Client: The target is a HicA family toxin from a bacterial type II toxin-antitoxin system.
Target sequence: MKLPRDLSGTEVARRLARHYGYRVTRTRGSHMTVTLTARGEDHQVTVPRHRDVRIGTLNAIIADVAAFLGLPKQAVCDTLFG
Starting binder, an antibody Fv with heavy chain HC and light chain LC: VH: EVQLVESGGGLVQPGGSLRLSCAASEFKLSYFEISWVRQAPGKGLEWVSVIDIDGSTKYADSVKGRFTISRDNSKNTLYLQMNSLRAEDTGVYYCARSVVDRIDYWGQGTLVTVSS VL: DIQMTQSPSSLSASVGDRVTITCQASQDIKRGVNWYQQKPGKAPKLLIFDATHLQTGVPSRFSASGSGTDFTFTISSLQPEDIATYYCHQSLNSPSTFGQGTRLEIK

Folding the sequences together gives this model.
């Protein structure tokens, strides 16, 4: 799974919003919470506000989103970054 | 940006056939649930068919056995093969992308007219 | 299949009026209602999802409420650009279904 190295947290949040409907619902310090409301649930994901989100953090975000959506991680990665 | 562009609509006689296409850009169709939704002139929206991520398909009773939804992942294109067309199939056919429980993007639609 | 019954089928109102449209589901769908706006000659556009949440970029004069089987969509102060047909929609269960629509006109 190829992940971009120079992606800001704001851009990660924007792509999550565009393709899956996540909304920024909280910003606190160096992190923001993006929330998807679906299937009667609120799924929350913490996204760092850093200019360069670390690859390990990005992979964890993708895994969390994929698990909630019931999709393979590669499908989410390709949709967001592909 | 995310786009869905339908084509292939036109005038056809009852009993005829037509194949609609929906080309997607900026996302892969195979990673989303994609539907055909139609609208007869002056009428409401009617769900027609869906293909899910795993390739399973469903159809409205009014079109079952006559219409076939499919996709070609290499072309990132959705199809609706419509056979044995009837006057009541007349309408605008929309391609629609769903995220979980809602449609977030619609195409512009393509008009199908079934008339003698 | 879940039937969505929308009321009224059409209505006419003046700019600045409060407009209310209702939708009734044939069985409990919890909060599984979306509302779409379709302007003449255009594709539908998502306004409200999960019964009450505004889609990004939708003006605050639009709102909705309800759960279970009874749902309400409201425009607090009607504007000329709100001429459209409005649809409720459920996709909790396959097949997804739409209300028959409410055609809104300005007097």
Every structure here is computed, and every change in binding is a model's forecast, not a laboratory observation.

Client: The first step makes four HC changes, numbering each chain sequentially: F27Y and Y31R in CDR-H1, V99L and Y105H in CDR-H3. Y31 packs against the target's A75 and D78 and hydrogen-bonds to D78; V99 packs on the target's Y20; F27 and Y105 only graze H19 and R18. Is binding preserved, improved, or reduced?

Consultant: Reduced, by prediction, and by a wide margin. The model finds no dependable placement for the variant, so no new contacts can be read. Arginine's positive charge could suit the acidic D78, so charge doesn't explain the loss, and four changes together hide the culprit. The starting design remains the running best.

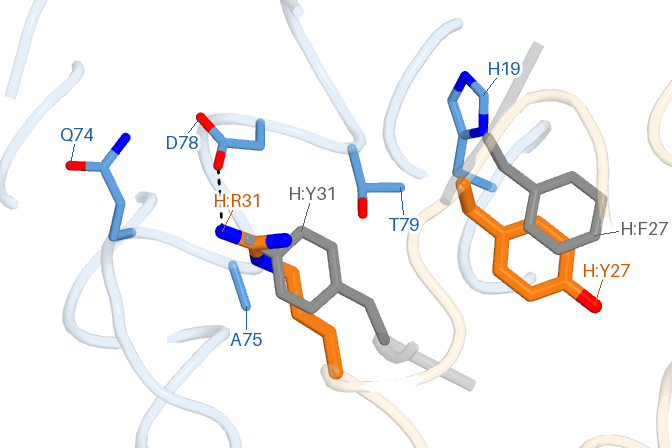
HC Y31R and F27Y near the target's H19, Q74, A75, D78 and T79, with old side chains gray, new ones orange and target residues blue. Only one of the repeated predictions is pictured each time, with dashes for its possible hydrogen bonds; some don't hold up in repeat predictions, and the text doesn't count them.

Client: The next step combines HC S30K (CDR-H1), D54E (CDR-H2) and D104N (CDR-H3) with LC L54W (CDR-L2). D104 lightly touches the target's R18 and H19; the other three have no steady contact. Does this variant still hold onto the target as well as before?

Consultant: Yes, and even better, the model predicts. N104 still only brushes H19, and the other new residues reach nothing steadily. Unchanged neighbors gain instead: HC R97 hydrogen-bonds to H19's backbone, LC F49 packs on T37, and LC D50 hydrogen-bonds to G40's backbone. The new side chains' own contacts don't explain the gain. All four changes carry forward.

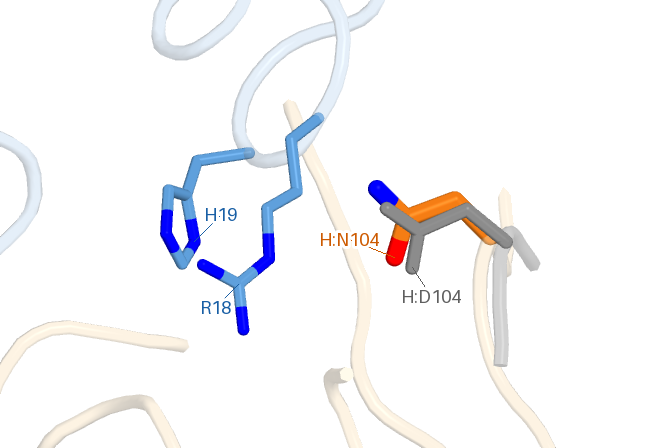
HC D104N beside the target's R18 and H19.

Client: Now a single change, HC F32L in CDR-H1. F32 packs on the target's Y20 and T79. Does it push the affinity up or down?

Consultant: Down, and far down, in the model's estimate. No reliable pose emerges, so the leucine's contacts are unknown. Leucine is greasy too, but it lacks the aromatic ring that phenylalanine lays against Y20, which is a likely reason. The running best is unchanged.

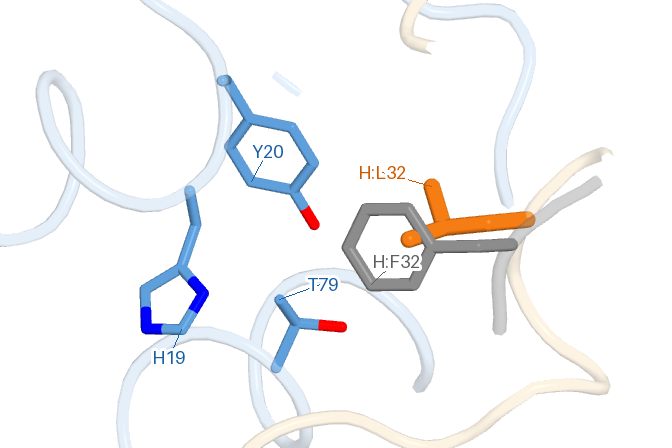
HC F32L near the target's H19, Y20 and T79.

Client: HC F27Y returns, this time with Y31S. F27 grazes the target's H19, while Y31 packs on A75 and D78 and hydrogen-bonds to D78. Rank this pair against the running best: which binds more strongly?

Consultant: The running best is the predicted stronger binder, and it stays. Y27 now packs on H19, and HC K28 packs on D78 and forms a salt bridge with it, but S31 keeps only A75. Serine is small and has no ring to replace tyrosine's, which may outweigh those gains.

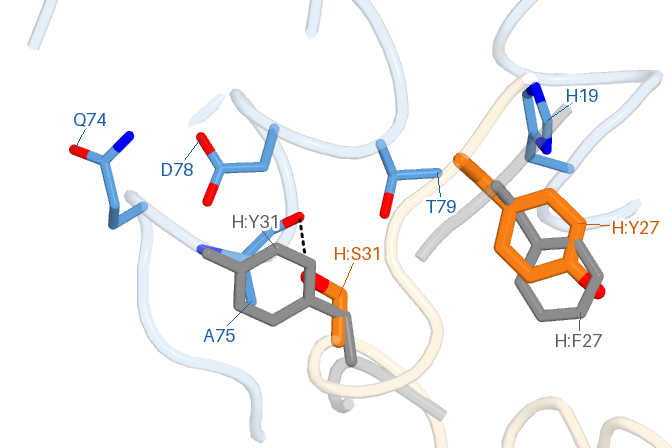
HC Y31S and F27Y near the target's H19, Q74, A75, D78 and T79.

Client: The next step pairs HC T57I in CDR-H2 with R102W in CDR-H3. T57 has no steady contact; R102 hydrogen-bonds to the backbone of the target's T37. Does the pair impair binding?

Consultant: No, it is expected to improve binding. W102 packs on the target's L36 and A38, while I57 still touches nothing steadily. HC R97 and N104 also gain hydrogen bonds to the backbones of R18 and H19, and HC V2 packs on R18, though LC F49 loses T37. Tryptophan's broad aromatic surface probably suits nonpolar L36 and A38, but this step can't separate the two changes. Both carry forward.

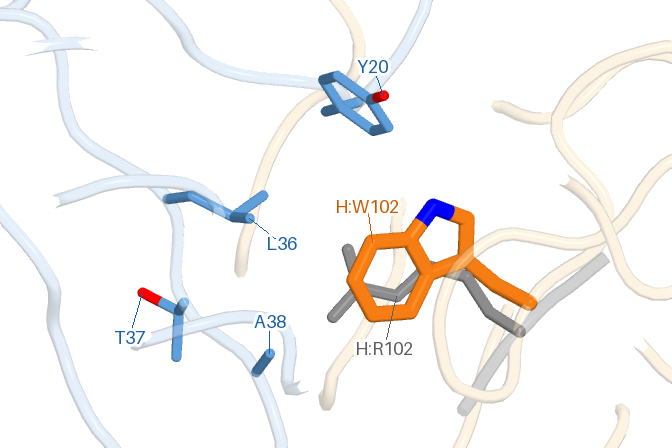
HC R102W near the target's Y20, L36, T37 and A38.

Client: HC W102Y alone comes next, at the CDR-H3 position that packs on the target's L36 and A38. How would you describe its impact on binding?

Consultant: Strongly negative, most likely. Y102 hydrogen-bonds to Y20's backbone but loses the packing on L36 and A38. HC E26 gains a salt bridge with the target's R18, while HC R97, LC D50 and LC H53 each lose a backbone hydrogen bond. Tyrosine's smaller ring probably covers too little of the nonpolar patch. W102 stays in the running best.

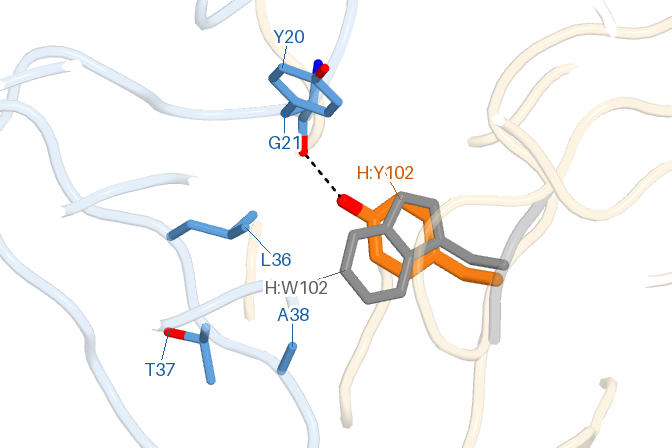
HC W102Y near the target's Y20, G21, L36, T37 and A38.

Client: This step joins HC V99L in CDR-H3 with LC R31F in CDR-L1 and LC D50E and H53N in CDR-L2. V99 packs on the target's Y20 and R31 on G40. D50 packs on T37 and A38 and hydrogen-bonds to the backbones of R39 and G40; H53 packs on L36 and T37 and hydrogen-bonds to T37 and G21. Is binding preserved, improved, or reduced?

Consultant: Reduced, and severely, according to the model. L99 adds packing on L69, but F31 merely grazes G40, E50 loses T37 and G40, and N53 keeps only T37. HC R97 also loses its hydrogen bonds to R18 and H19. Glutamate keeps aspartate's charge but is longer, which may fit less well here; the step isolates none of the four. The running best stands.

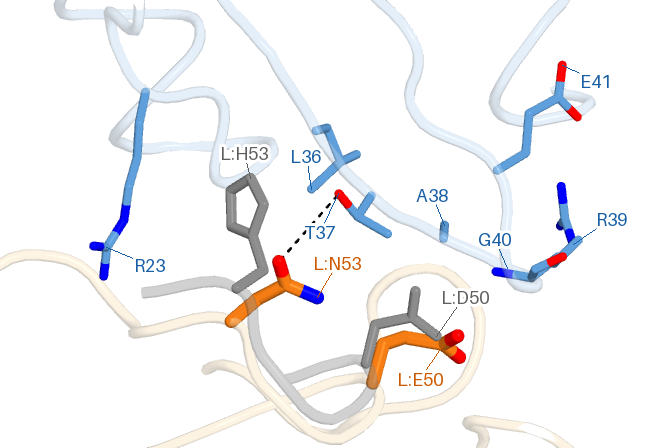
LC D50E and H53N near the target's R23, L36, T37, A38, R39, G40 and E41.

Client: HC V100W in CDR-H3 comes with LC F49L in the framework. V100 packs on the target's A38 and R39, F49 on G21 and L36. Does the variant still hold on as well?

Consultant: No, it is predicted to hold on less well. W100 keeps its old contacts and adds F68 and L69, and HC D101 forms a salt bridge with the target's R39. L49, however, only skims L36, T37 and A38. Losing the aromatic ring at LC 49 may matter, but the pair isn't separated. Neither change is kept.

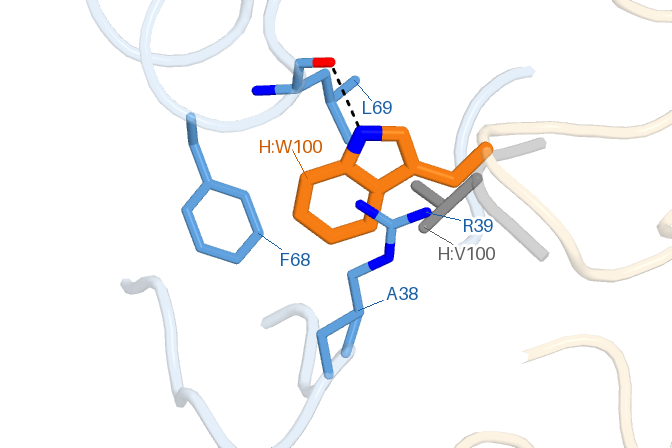
HC V100W near the target's A38, R39, F68 and L69.

Client: Next are HC R97Q in CDR-H3 and LC H53S in CDR-L2. R97 hydrogen-bonds to the target's H19 and to the backbones of R18 and H19. H53 packs on L36 and T37 and hydrogen-bonds to T37 and to G21's backbone. Up or down?

Consultant: Neither direction, it seems from the prediction. Q97 has no steady contact and S53 just grazes T37, while HC N104 shifts its hydrogen bond from H19's backbone to R18's. So much lost contact at so little cost isn't explained by the contacts themselves. With no gain, the running best keeps R97 and H53.

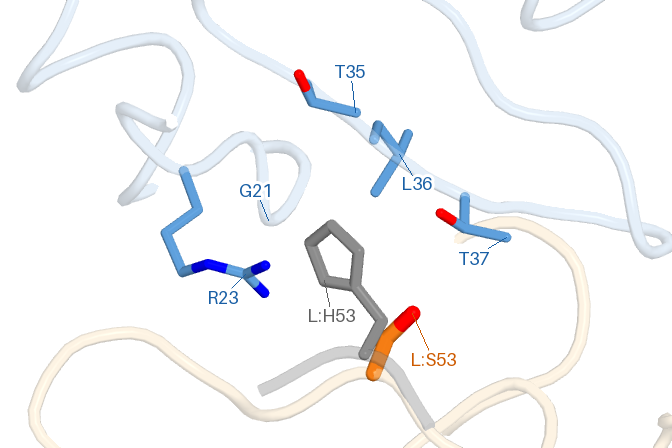
LC H53S near the target's G21, R23, T35, L36 and T37.

Client: Two LC changes follow: R31L in CDR-L1 and F49W in the framework. R31 packs on the target's G40, F49 on G21 and L36. Which is stronger, this variant or the running best?

Consultant: The running best, by prediction, so it stays. L31 only grazes G40. W49 keeps L36 and gains a hydrogen bond to T37's backbone, but loses G21, and LC D50 and H53 give up some of their contacts. Tryptophan is bulkier than phenylalanine and may crowd those neighbors, though R31L could share the blame.

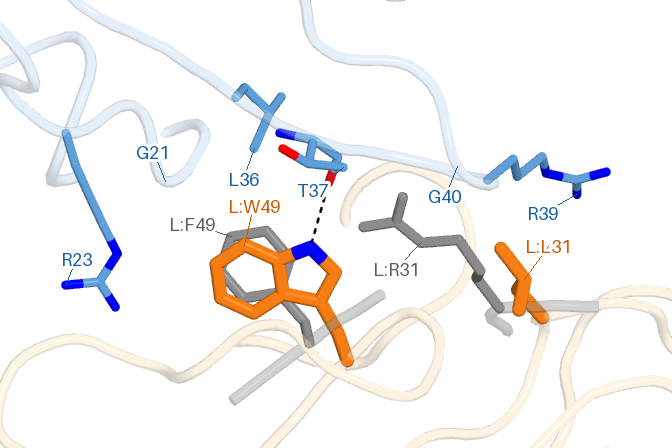
LC F49W and R31L near the target's G21, R23, L36, T37, R39 and G40.

Client: HC W102Y is tried again, now with K28I in CDR-H1. W102 packs on the target's L36 and A38; K28 forms a salt bridge with D78. Does the pair impair binding?

Consultant: Yes, the model expects binding to be badly impaired. Y102 packs on L36 but not A38, and hydrogen-bonds to Y20's backbone. I28 packs on D78, yet has no charge to pair with that acid. W102Y alone already brings a large predicted loss, so K28I's share is unclear. Both are dropped.

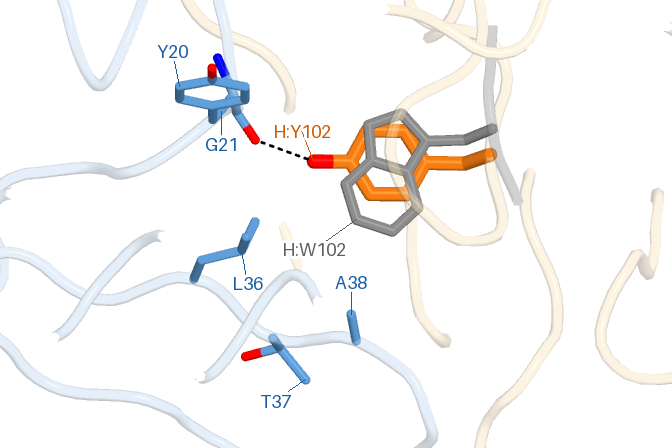
HC W102Y near the target's Y20, G21, L36, T37 and A38.

Client: Two CDR-H1 changes in HC: F27H and F32A. F27 grazes the target's H19; F32 packs on Y20 and T79. How would you describe the impact?

Consultant: Strongly negative, most likely. H27 packs on D78 and T79 and hydrogen-bonds to D78's backbone, but A32 reaches nothing steadily. Alanine is probably too small to fill phenylalanine's place, in keeping with the loss predicted for F32L alone. The running best is untouched.

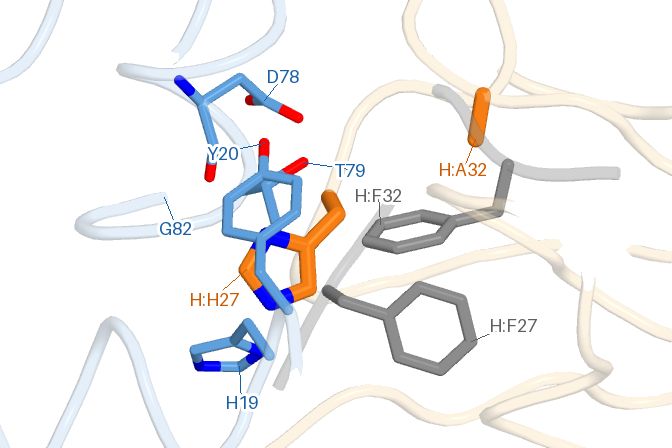
HC F27H and F32A near the target's H19, Y20, D78, T79 and G82.

Client: HC N104D in CDR-H3 joins LC W54L in CDR-L2. N104 hydrogen-bonds to the backbone of the target's H19; W54 packs on R23. Is binding preserved, improved, or reduced?

Consultant: Reduced, the model predicts. D104 only skims R18 and H19, and L54 touches nothing steadily. HC R97, HC Y105 and LC D50 each lose a backbone hydrogen bond as well. Leucine offers less surface than tryptophan for packing on R23, a possible part of the loss. N104 and W54 remain.

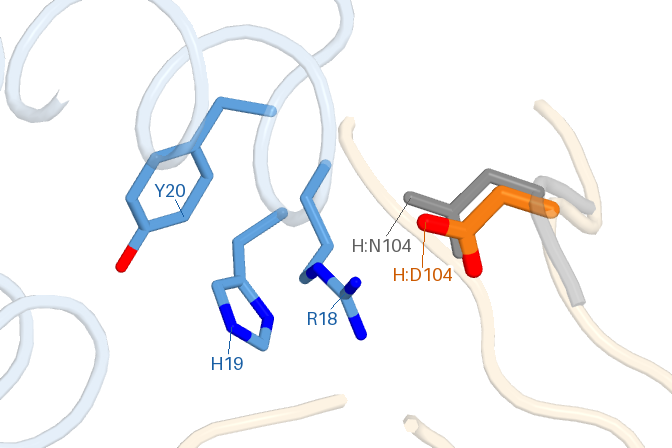
HC N104D near the target's R18, H19 and Y20.

Client: HC R97 and LC H53 change again, to R97N and H53L. R97 still hydrogen-bonds to the target's R18 and H19, and H53 still contacts G21, L36 and T37. Does this variant hold on as well?

Consultant: No, it is predicted to hold on far less well, with no trustworthy pose to read contacts from. Glutamine and serine at these positions cost little, so the lost contacts alone can't explain this, and the pair leaves open which change matters. The running best stays.

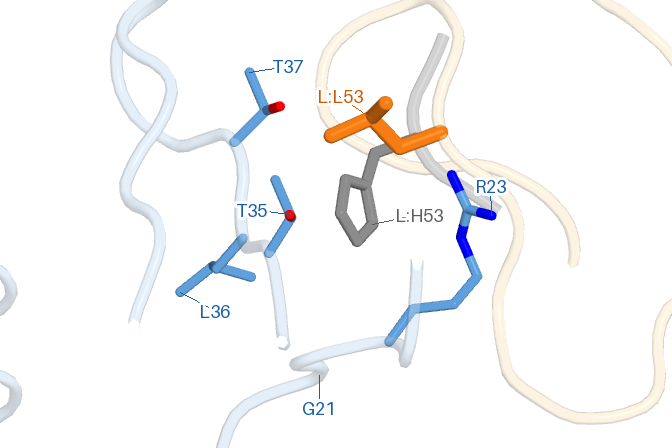
LC H53L, laid onto the earlier design's pose, near the target's G21, R23, T35, L36 and T37.

Client: A single change now: HC E33P in CDR-H1, where E33 has no steady target contact. Up or down?

Consultant: Up, by prediction. P33 makes no steady contact either, so the interface doesn't explain the gain. Proline's rigidity might steady the loop, but that is only a guess. E33P carries forward.

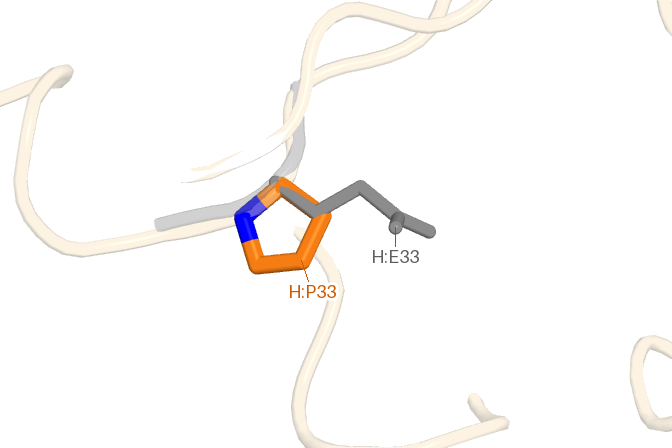
HC E33P, with no target residue close enough to be drawn.

Client: This step combines HC K28I and I34V in CDR-H1, HC W102R in CDR-H3 and LC W54L in CDR-L2. K28 grazes the target's D78, I34 has no steady contact, W102 packs on L36 and A38, and W54 on R23. Rank it against the running best.

Consultant: The running best is predicted to be much stronger. R102 hydrogen-bonds to T37's backbone but no longer packs on L36 or A38. I28 packs on D78, V34 and L54 touch nothing steadily, and HC R97 and N104 lose hydrogen bonds. HC E1 and I53 gain contacts with R18 and L71. Arginine lacks tryptophan's aromatic surface, a likely contributor among four changes.

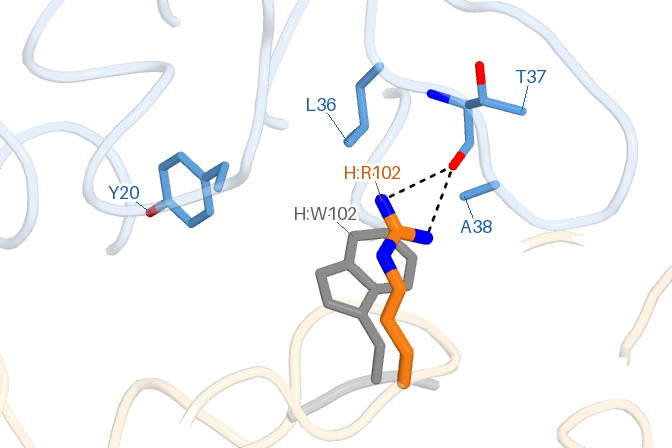
HC W102R near the target's Y20, L36, T37 and A38.

Client: Which design is the overall best?

Consultant: The one carrying HC S30K, E33P, D54E, T57I, R102W and D104N with LC L54W. It is predicted to bind far better than the start.
Final sequence: VH: EVQLVESGGGLVQPGGSLRLSCAASEFKLKYFPISWVRQAPGKGLEWVSVIDIEGSIKYADSVKGRFTISRDNSKNTLYLQMNSLRAEDTGVYYCARSVVDWINYWGQGTLVTVSS VL: DIQMTQSPSSLSASVGDRVTITCQASQDIKRGVNWYQQKPGKAPKLLIFDATHWQTGVPSRFSASGSGTDFTFTISSLQPEDIATYYCHQSLNSPSTFGQGTRLEIK

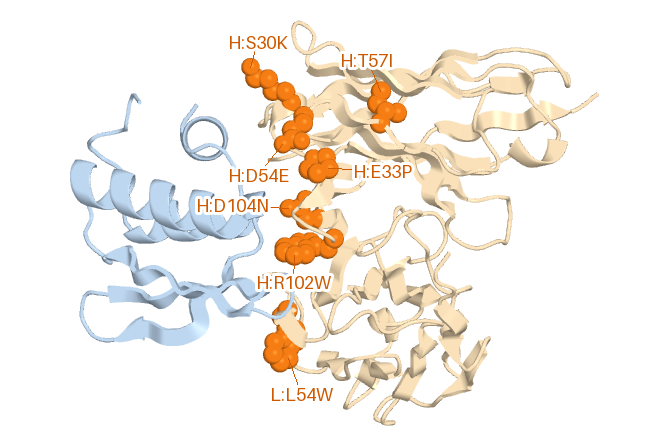
The whole final complex, target pale blue and binder pale orange, with side chains that differ from the start as orange spheres.

Client: What does this target want from a binder?

Consultant: The predictions most clearly favor large aromatics at two HC positions: F32 against the target's Y20 and T79, and W102 against L36 and A38. Single changes there, to leucine and tyrosine, bring large predicted losses.

Other preferences are tentative, because the changes came in groups. In HC, they favor keeping tyrosine at 31 beside A75 and D78, lysine at 28 near D78, compact valines at 99 and 100, and asparagine at 104 by H19. In LC, they favor phenylalanine at 49, the shorter acid D50 along T37 to G40, and tryptophan at 54 on R23.

HC R97 and LC H53 make many contacts, yet glutamine and serine together are tolerated while asparagine and leucine together are not. HC E33P helps without touching the target. So avoid trimming the two key aromatics, and avoid judging a change by its contacts alone: V100W gains several within a pair that is still predicted to bind less well.